Substitutions in a nanobody against a Bacteroidota T9SS type A sorting domain-containing protein

The nanobody covers a face of beta strands and their adjoining loops on a T9SS type A sorting domain-containing protein from Bacteroidota. The strands mix hydrophobic and polar side chains, while the loops are largely acidic. All structures and outcomes here are a model's predictions, and none comes from an experiment.

Target sequence: MFAKTKTTTFIDNLTVEVDDIVPSPLHVVLLSEDGKICCKTQKLISTASTSFCIEGLSELPYGVYTLQCIQGDEMVECKAVKRV

Starting nanobody: EVQLVESGGGLVQPGGSLRLSCAASGSIGDENLWAWYRQAPGKGRELVAGINSKGRTKYADSVKGRFTISRDNAKNTLYLQMNSLRPEDTAVYYCAFRNLSYGSDDLNLYWGQGTLVTVSS

Here is the predicted structure of the unmutated complex.
Amino acid sequence: MFAKTKTTTFIDNLTVEVDDIVPSPLHVVLLSEDGKICCKTQKLISTASTSFCIEGLSELPYGVYTLQCIQGDEMVECKAVKRV
Amino acid sequence: EVQLVESGGGLVQPGGSLRLSCAASGSIGDENLWAWYRQAPGKGRELVAGINSKGRTKYADSVKGRFTISRDNAKNTLYLQMNSLRPEDTAVYYCAFRNLSYGSDDLNLYWGQGTLVTVSS
């Protein structure tokens, strides 16, 4: 798994940990419980970056979200829970 | 733009089999990700199986050995063969497609409307 969240819960931000240096952009998409895109970003990975934070999530409803990390033709995903 | 139409859902007894299909219309490009997701009542949508344009597959642990994802590139169609079905497999199954062609900037994610699978003892 080349990327994952640092924690399984969040309030207003999510930290994504990246395990490898990758030659192509990392795409990160946050999906609602019914599969709608809530947030998306593209990160150009450098050798100095081992994690980054997705901000601006304070207004999202409580619930279970899916974080998808896409690089080339590979995808990994993990669940995250929006809490109070 | 891509449109997805699922078919093959229905009512089946435990231990039975179903084959789901998802036909895509429109331009799907050379690099893409297909997946089946499912959503049981009161639960979130979960990944069941995925397949990339090179044929590499991934499965949820709960379905390994029972479900097989496949694609027919000539027909732009995704399949899910579901064997040894259990009551906990009851859900609406969704086809998902994402175009990954280089220069594609939005990672367009397309969903079908879903097909209901009911496994009832």

Numbering runs sequentially along each chain, without an antibody scheme. At the start, the binder's CDR2 faces target D73 and E74, its CDR3 lies across target H27, L31, Q68 and I70, and its framework reaches target E33 to G35, E77 and K79. Each design is made from and compared with the best so far, called the reference.

1. K58I with R98I is predicted to be strongly deleterious. In the reference, binder K58 forms a salt bridge with target E74 and a hydrogen bond to the M75 backbone, while binder R98 bonds to target Q68 and rests on I70. Isoleucine side chains cannot make those polar links. The model cannot place this variant reliably, and either substitution could be responsible.

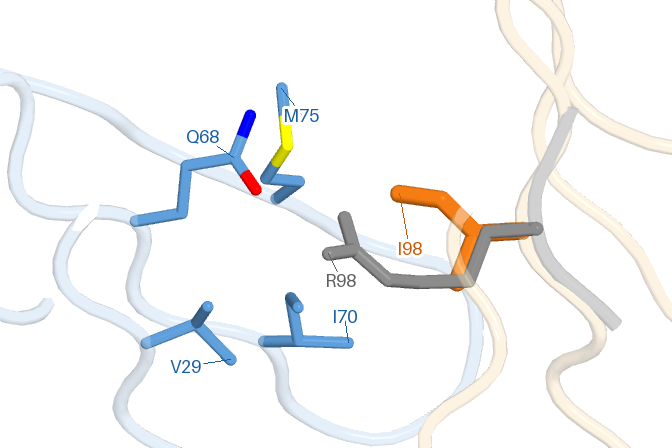
R98I overlaid on the reference pose near target Q68 and I70, with the old side chain gray, the new one orange and target residues blue. Each close-up shows one of several predicted models, with close polar atoms joined by dashes; the text goes by what most predictions agree on, which may be fewer bonds.

2. R98K with L107S makes binding less likely, by the model. No dependable pose emerges, so any explanation rests on the old contacts. Lysine keeps the charge of binder R98 but may not reproduce its hydrogen bond to target Q68, and serine offers little of the surface that binder L107 lays against target H27.

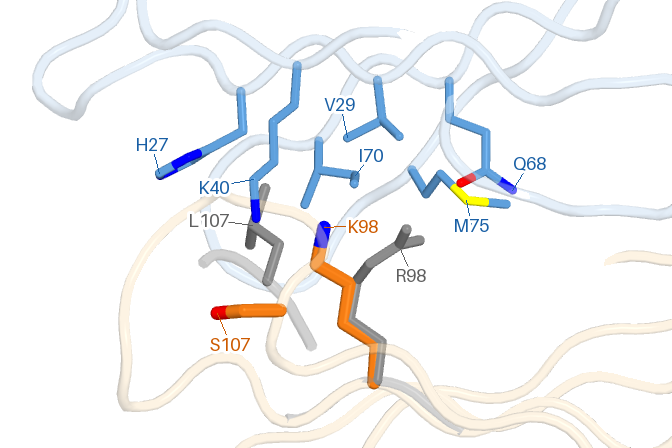
R98K and L107S overlaid on the reference pose near target H27, Q68 and I70.

3. D106N with L107I is predicted to be neutral, and neither is kept. Binder I107 sits against target H27 as leucine did, suggesting that a similar hydrophobe can serve here. Binder residue 106 loses its backbone hydrogen bond to target K40. The binder's K58 salt bridge and Y37 packing also go, at no evident net cost.

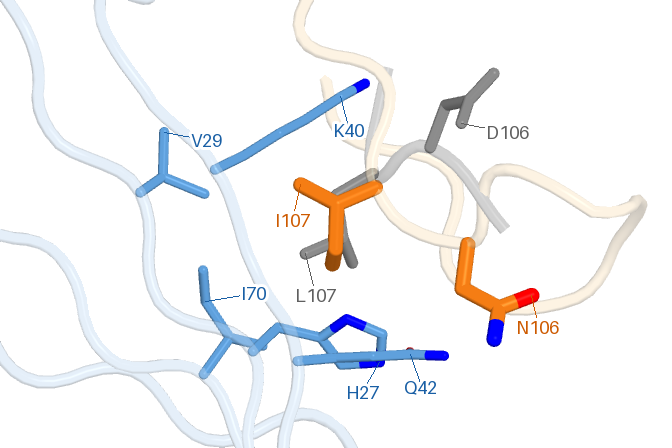
L107I and D106N beside target H27, K40 and Q42.

4. K54M with L107G is much less likely to bind, by the model, which finds no settled pose. Methionine removes the charge that binder K54 pairs with target D73, and glycine removes the side chain covering target H27. Glycine may also loosen CDR3, but the effects cannot be separated.

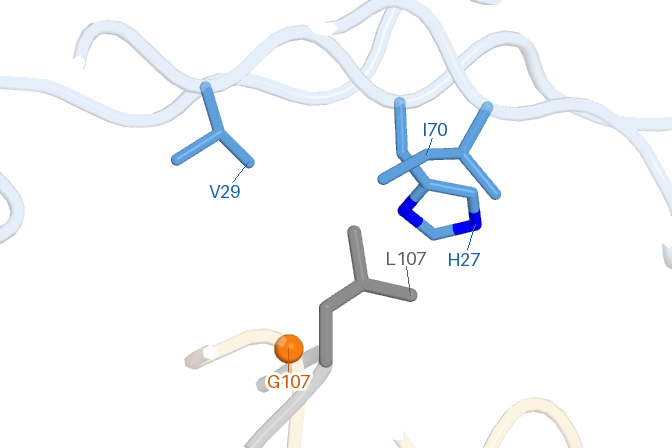
L107G overlaid on the reference pose near target H27, V29 and I70.

5. L33N alone is predicted to be highly deleterious. Binder L33, in CDR1, only grazes target D73 and M75, so its contacts hardly explain why the variant has no reliable placement. Perhaps a hydrophobic residue here helps organize the binder's own loops.

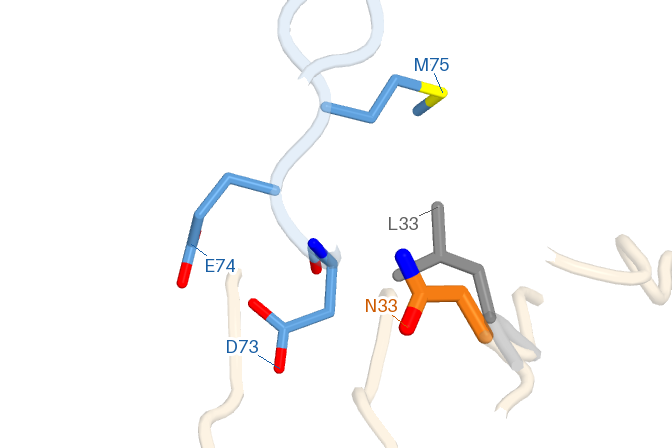
L33N overlaid on the reference pose near target D73, E74 and M75.

6. With L100N, predicted binding becomes far less likely. Binder L100, in CDR3, leans on target D73 in the reference, whereas the variant's pose is uncertain. Asparagine is close to leucine in size, which suggests that nonpolar character matters here even beside an acidic residue.

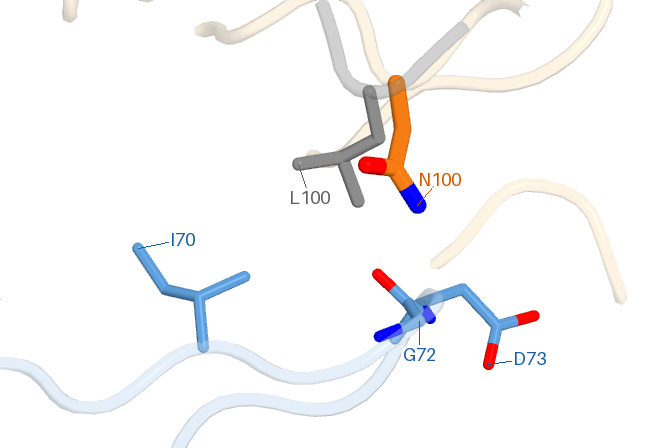
L100N overlaid on the reference pose near target I70, G72 and D73.

7. R98Y with D105G is predicted to be beneficial, and this design becomes the reference. Binder Y98 keeps the hydrogen bond to target Q68 and the contact with I70, and adds packing against Q68. A ring with a polar tip plausibly suits this mixed patch. Binder D105 had no stable partner, whereas G105 bonds to target H27 through its backbone. Elsewhere, binder S53 and L107 gain hydrogen bonds to target D73 and K40 respectively, while some contacts with target E74 and E77 disappear. Neither substitution can be credited alone.

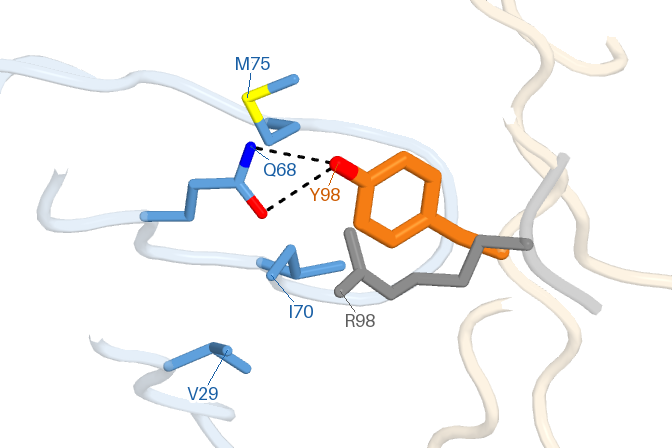
R98Y among target V29, Q68, I70 and M75.

8. S53N with R56I is strongly deleterious in the prediction. Binder S53 hydrogen bonds to target D73 through both backbone and side chain, and binder R56 forms a salt bridge with target E74. Neither replacement holds a lasting contact. A new bond from binder N52 to the target D73 backbone apparently cannot make up for this.

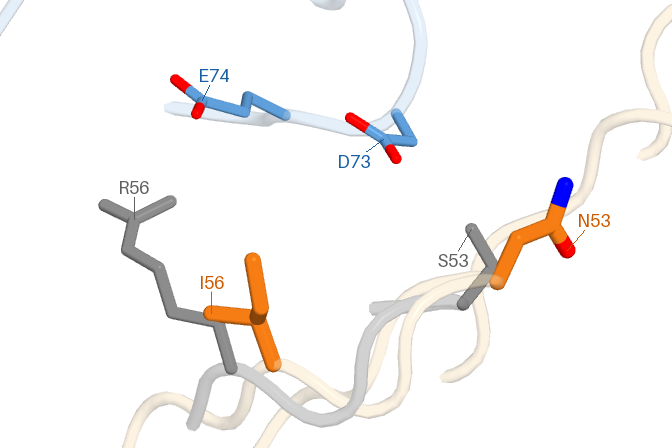
S53N and R56I beside target D73 and E74.

9. D106T with L109W leaves the nanobody much less likely to bind, by the model. Binder D106 only brushes target H27, while binder L109 nestles against target L31 and I37. Tryptophan may be too bulky for that spot, though without a trustworthy pose or a single substitution this remains a guess.

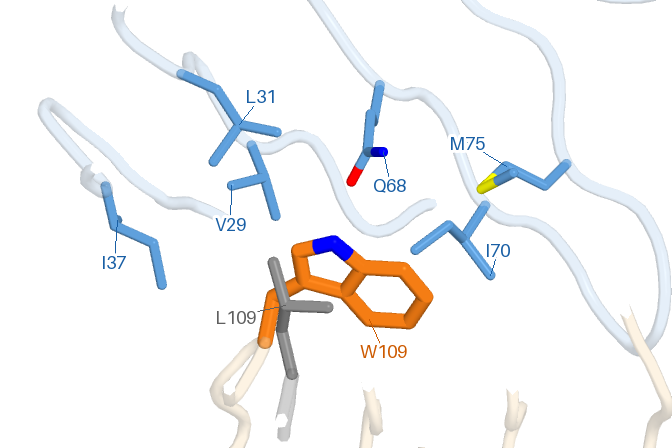
L109W near target V29, L31 and I37.

10. L100I is predicted to be beneficial and is carried forward. In the current reference, binder L100 lies against target H27, and isoleucine does the same, so the contacts do not explain the gain. Branching closer to the backbone might help steady CDR3.

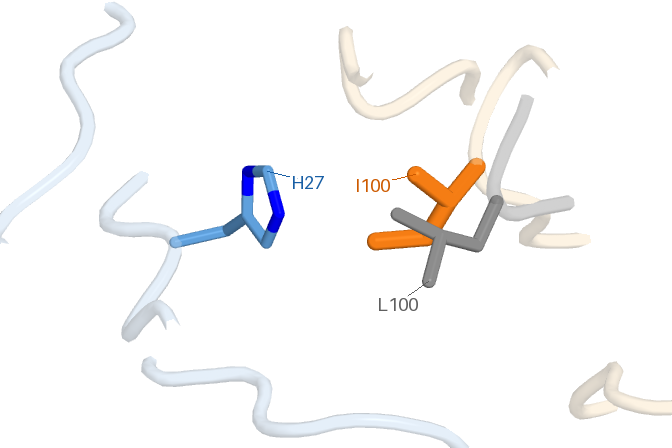
L100I beside target H27.

11. For N52H, the model predicts a large deleterious effect. Binder N52 rests on target D73 and hydrogen bonds to E74. Histidine keeps the D73 contact but trades the E74 bond for one to the target G72 backbone. Binder L47 and R56 gain contacts, yet binder E31 leaves target G72, and framework Q39 and R45 lose hydrogen bonds to target D34 and E33 respectively. The larger ring may shift the whole nanobody.

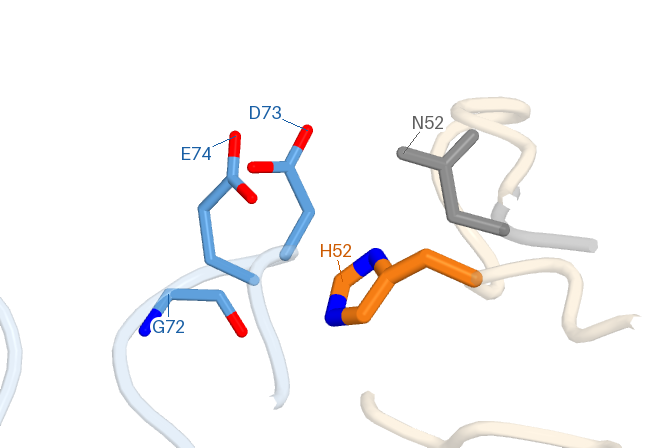
N52H beside target G72, D73 and E74.

12. L33N with D106S is far less likely to bind, by the model. Binder residue 33 exchanges its packing on target M75 for a hydrogen bond to the D73 backbone, while binder residue 106 still only skims target H27. Given design 5, L33N is the likelier cause, and the added bond seems a poor trade for a hydrophobic side chain.

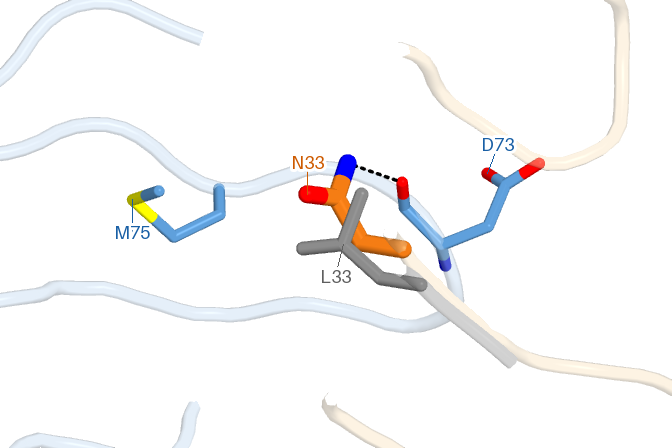
L33N beside target D73 and M75.

13. S53N with L107K is predicted to be severely deleterious, and no clear pose is found. In the reference, binder S53 bonds to target D73, while binder L107 covers target H27 and I70 and bonds to K40 through its backbone. Lysine would bring a positive charge onto a partly nonpolar patch near target K40. However, S53N also featured in design 8 and may contribute.

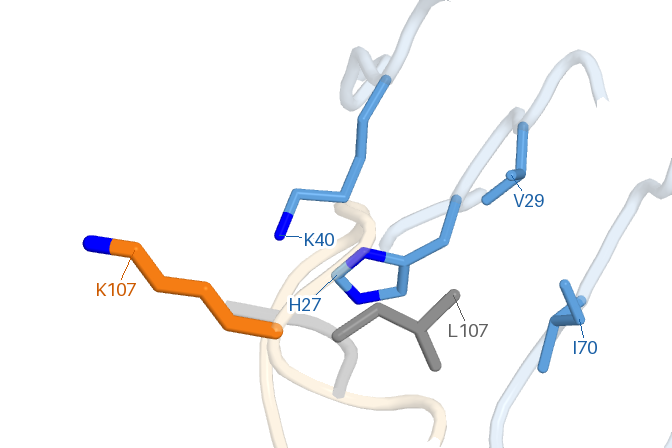
L107K overlaid on the reference pose near target H27, K40 and I70.

14. L107A with L109I makes modelled binding much less likely, with no convincing placement. Alanine is probably too short to span target H27 and I70, and isoleucine may fit target L31 and I37 less well than leucine. Staying hydrophobic at both positions is apparently not enough.

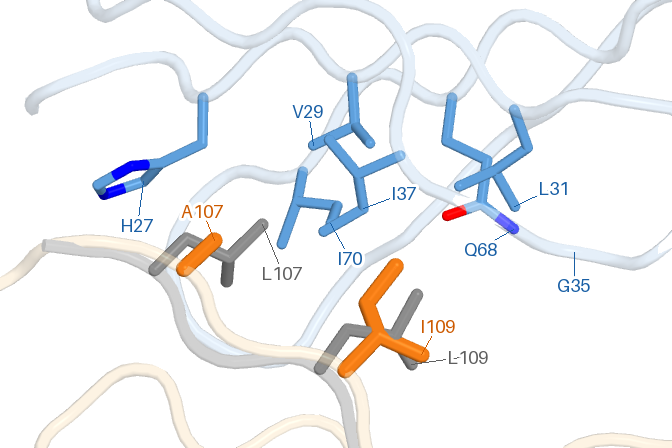
L109I and L107A near target H27, L31, I37 and I70.

15. E31I with L33I is predicted to be beneficial, giving a new reference. Binder I31 keeps the packing on target G72 and D73 while removing a negative charge close to D73. Binder I33 reaches target D73 and E74 as well as M75, where leucine rested. Binder N52 gains a hydrogen bond with target D73 as binder S53 loses one. Reduced repulsion and broader packing could both contribute.

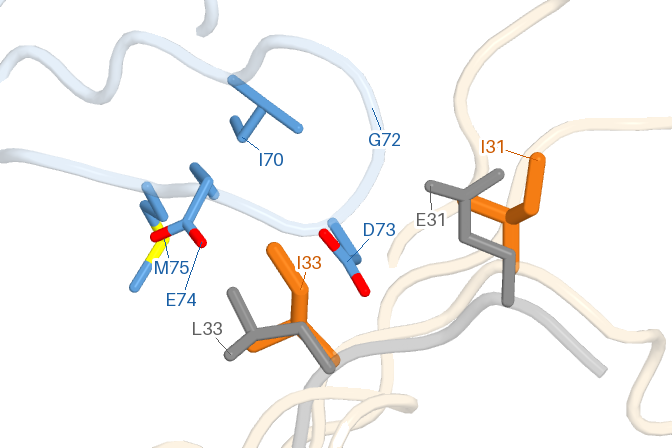
L33I and E31I beside target G72, D73, E74 and M75.

16. G105S with L109E is strongly deleterious, by the model. Binder G105 now makes only glancing contact with target H27 and Q42, and serine restores a backbone bond to H27. However, binder E109 keeps target I37 but loses L31, and nearby framework W111 loses both its bond and its packing at target G35. Placing a carboxylate on a hydrophobic patch is the more plausible cause, though it is not isolated.

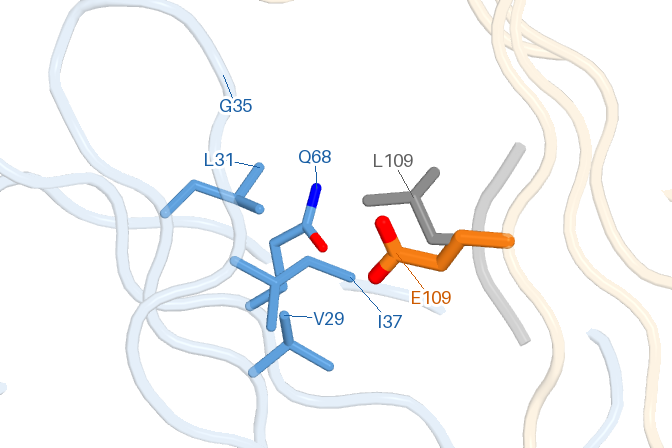
L109E near target L31, G35 and I37.

The best overall is design 15, which carries E31I, L33I, R98Y, L100I and D105G. Its interface is confidently modelled, and it is predicted to be far more likely to bind than the starting nanobody.

Final sequence: EVQLVESGGGLVQPGGSLRLSCAASGSIGDINIWAWYRQAPGKGRELVAGINSKGRTKYADSVKGRFTISRDNAKNTLYLQMNSLRPEDTAVYYCAFYNISYGSGDLNLYWGQGTLVTVSS

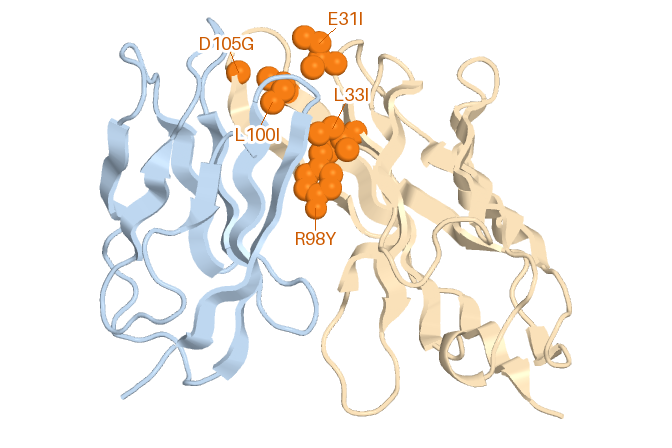
The whole final complex, with the target pale blue, the binder pale orange and side chains that differ from the start as orange spheres.

Around the target's G72 to M75 stretch, the predictions favor hydrophobic packing alongside polar partners. Binder I31 and I33 supply the packing, N52, S53 and K58 the hydrogen bonds, and K54 and R56 the salt bridges.

Over the strands, they favor binder Y98 against target Q68, leucine or isoleucine at binder 107 against target H27, and binder L109 against target L31 and I37. Isoleucine is preferred at binder 100, although it is not a main contact in the final pose. Framework Y37, Q39, R45, L47 and W111 complete the interface but are never varied.

The clearest things to avoid are asparagine at binder 33 or 100 and histidine at 52. Paired substitutions also argue, less directly, against small or charged residues at binder 107, replacing L109, an acid at 31, and stripping CDR2 of its partners for the target's acidic residues.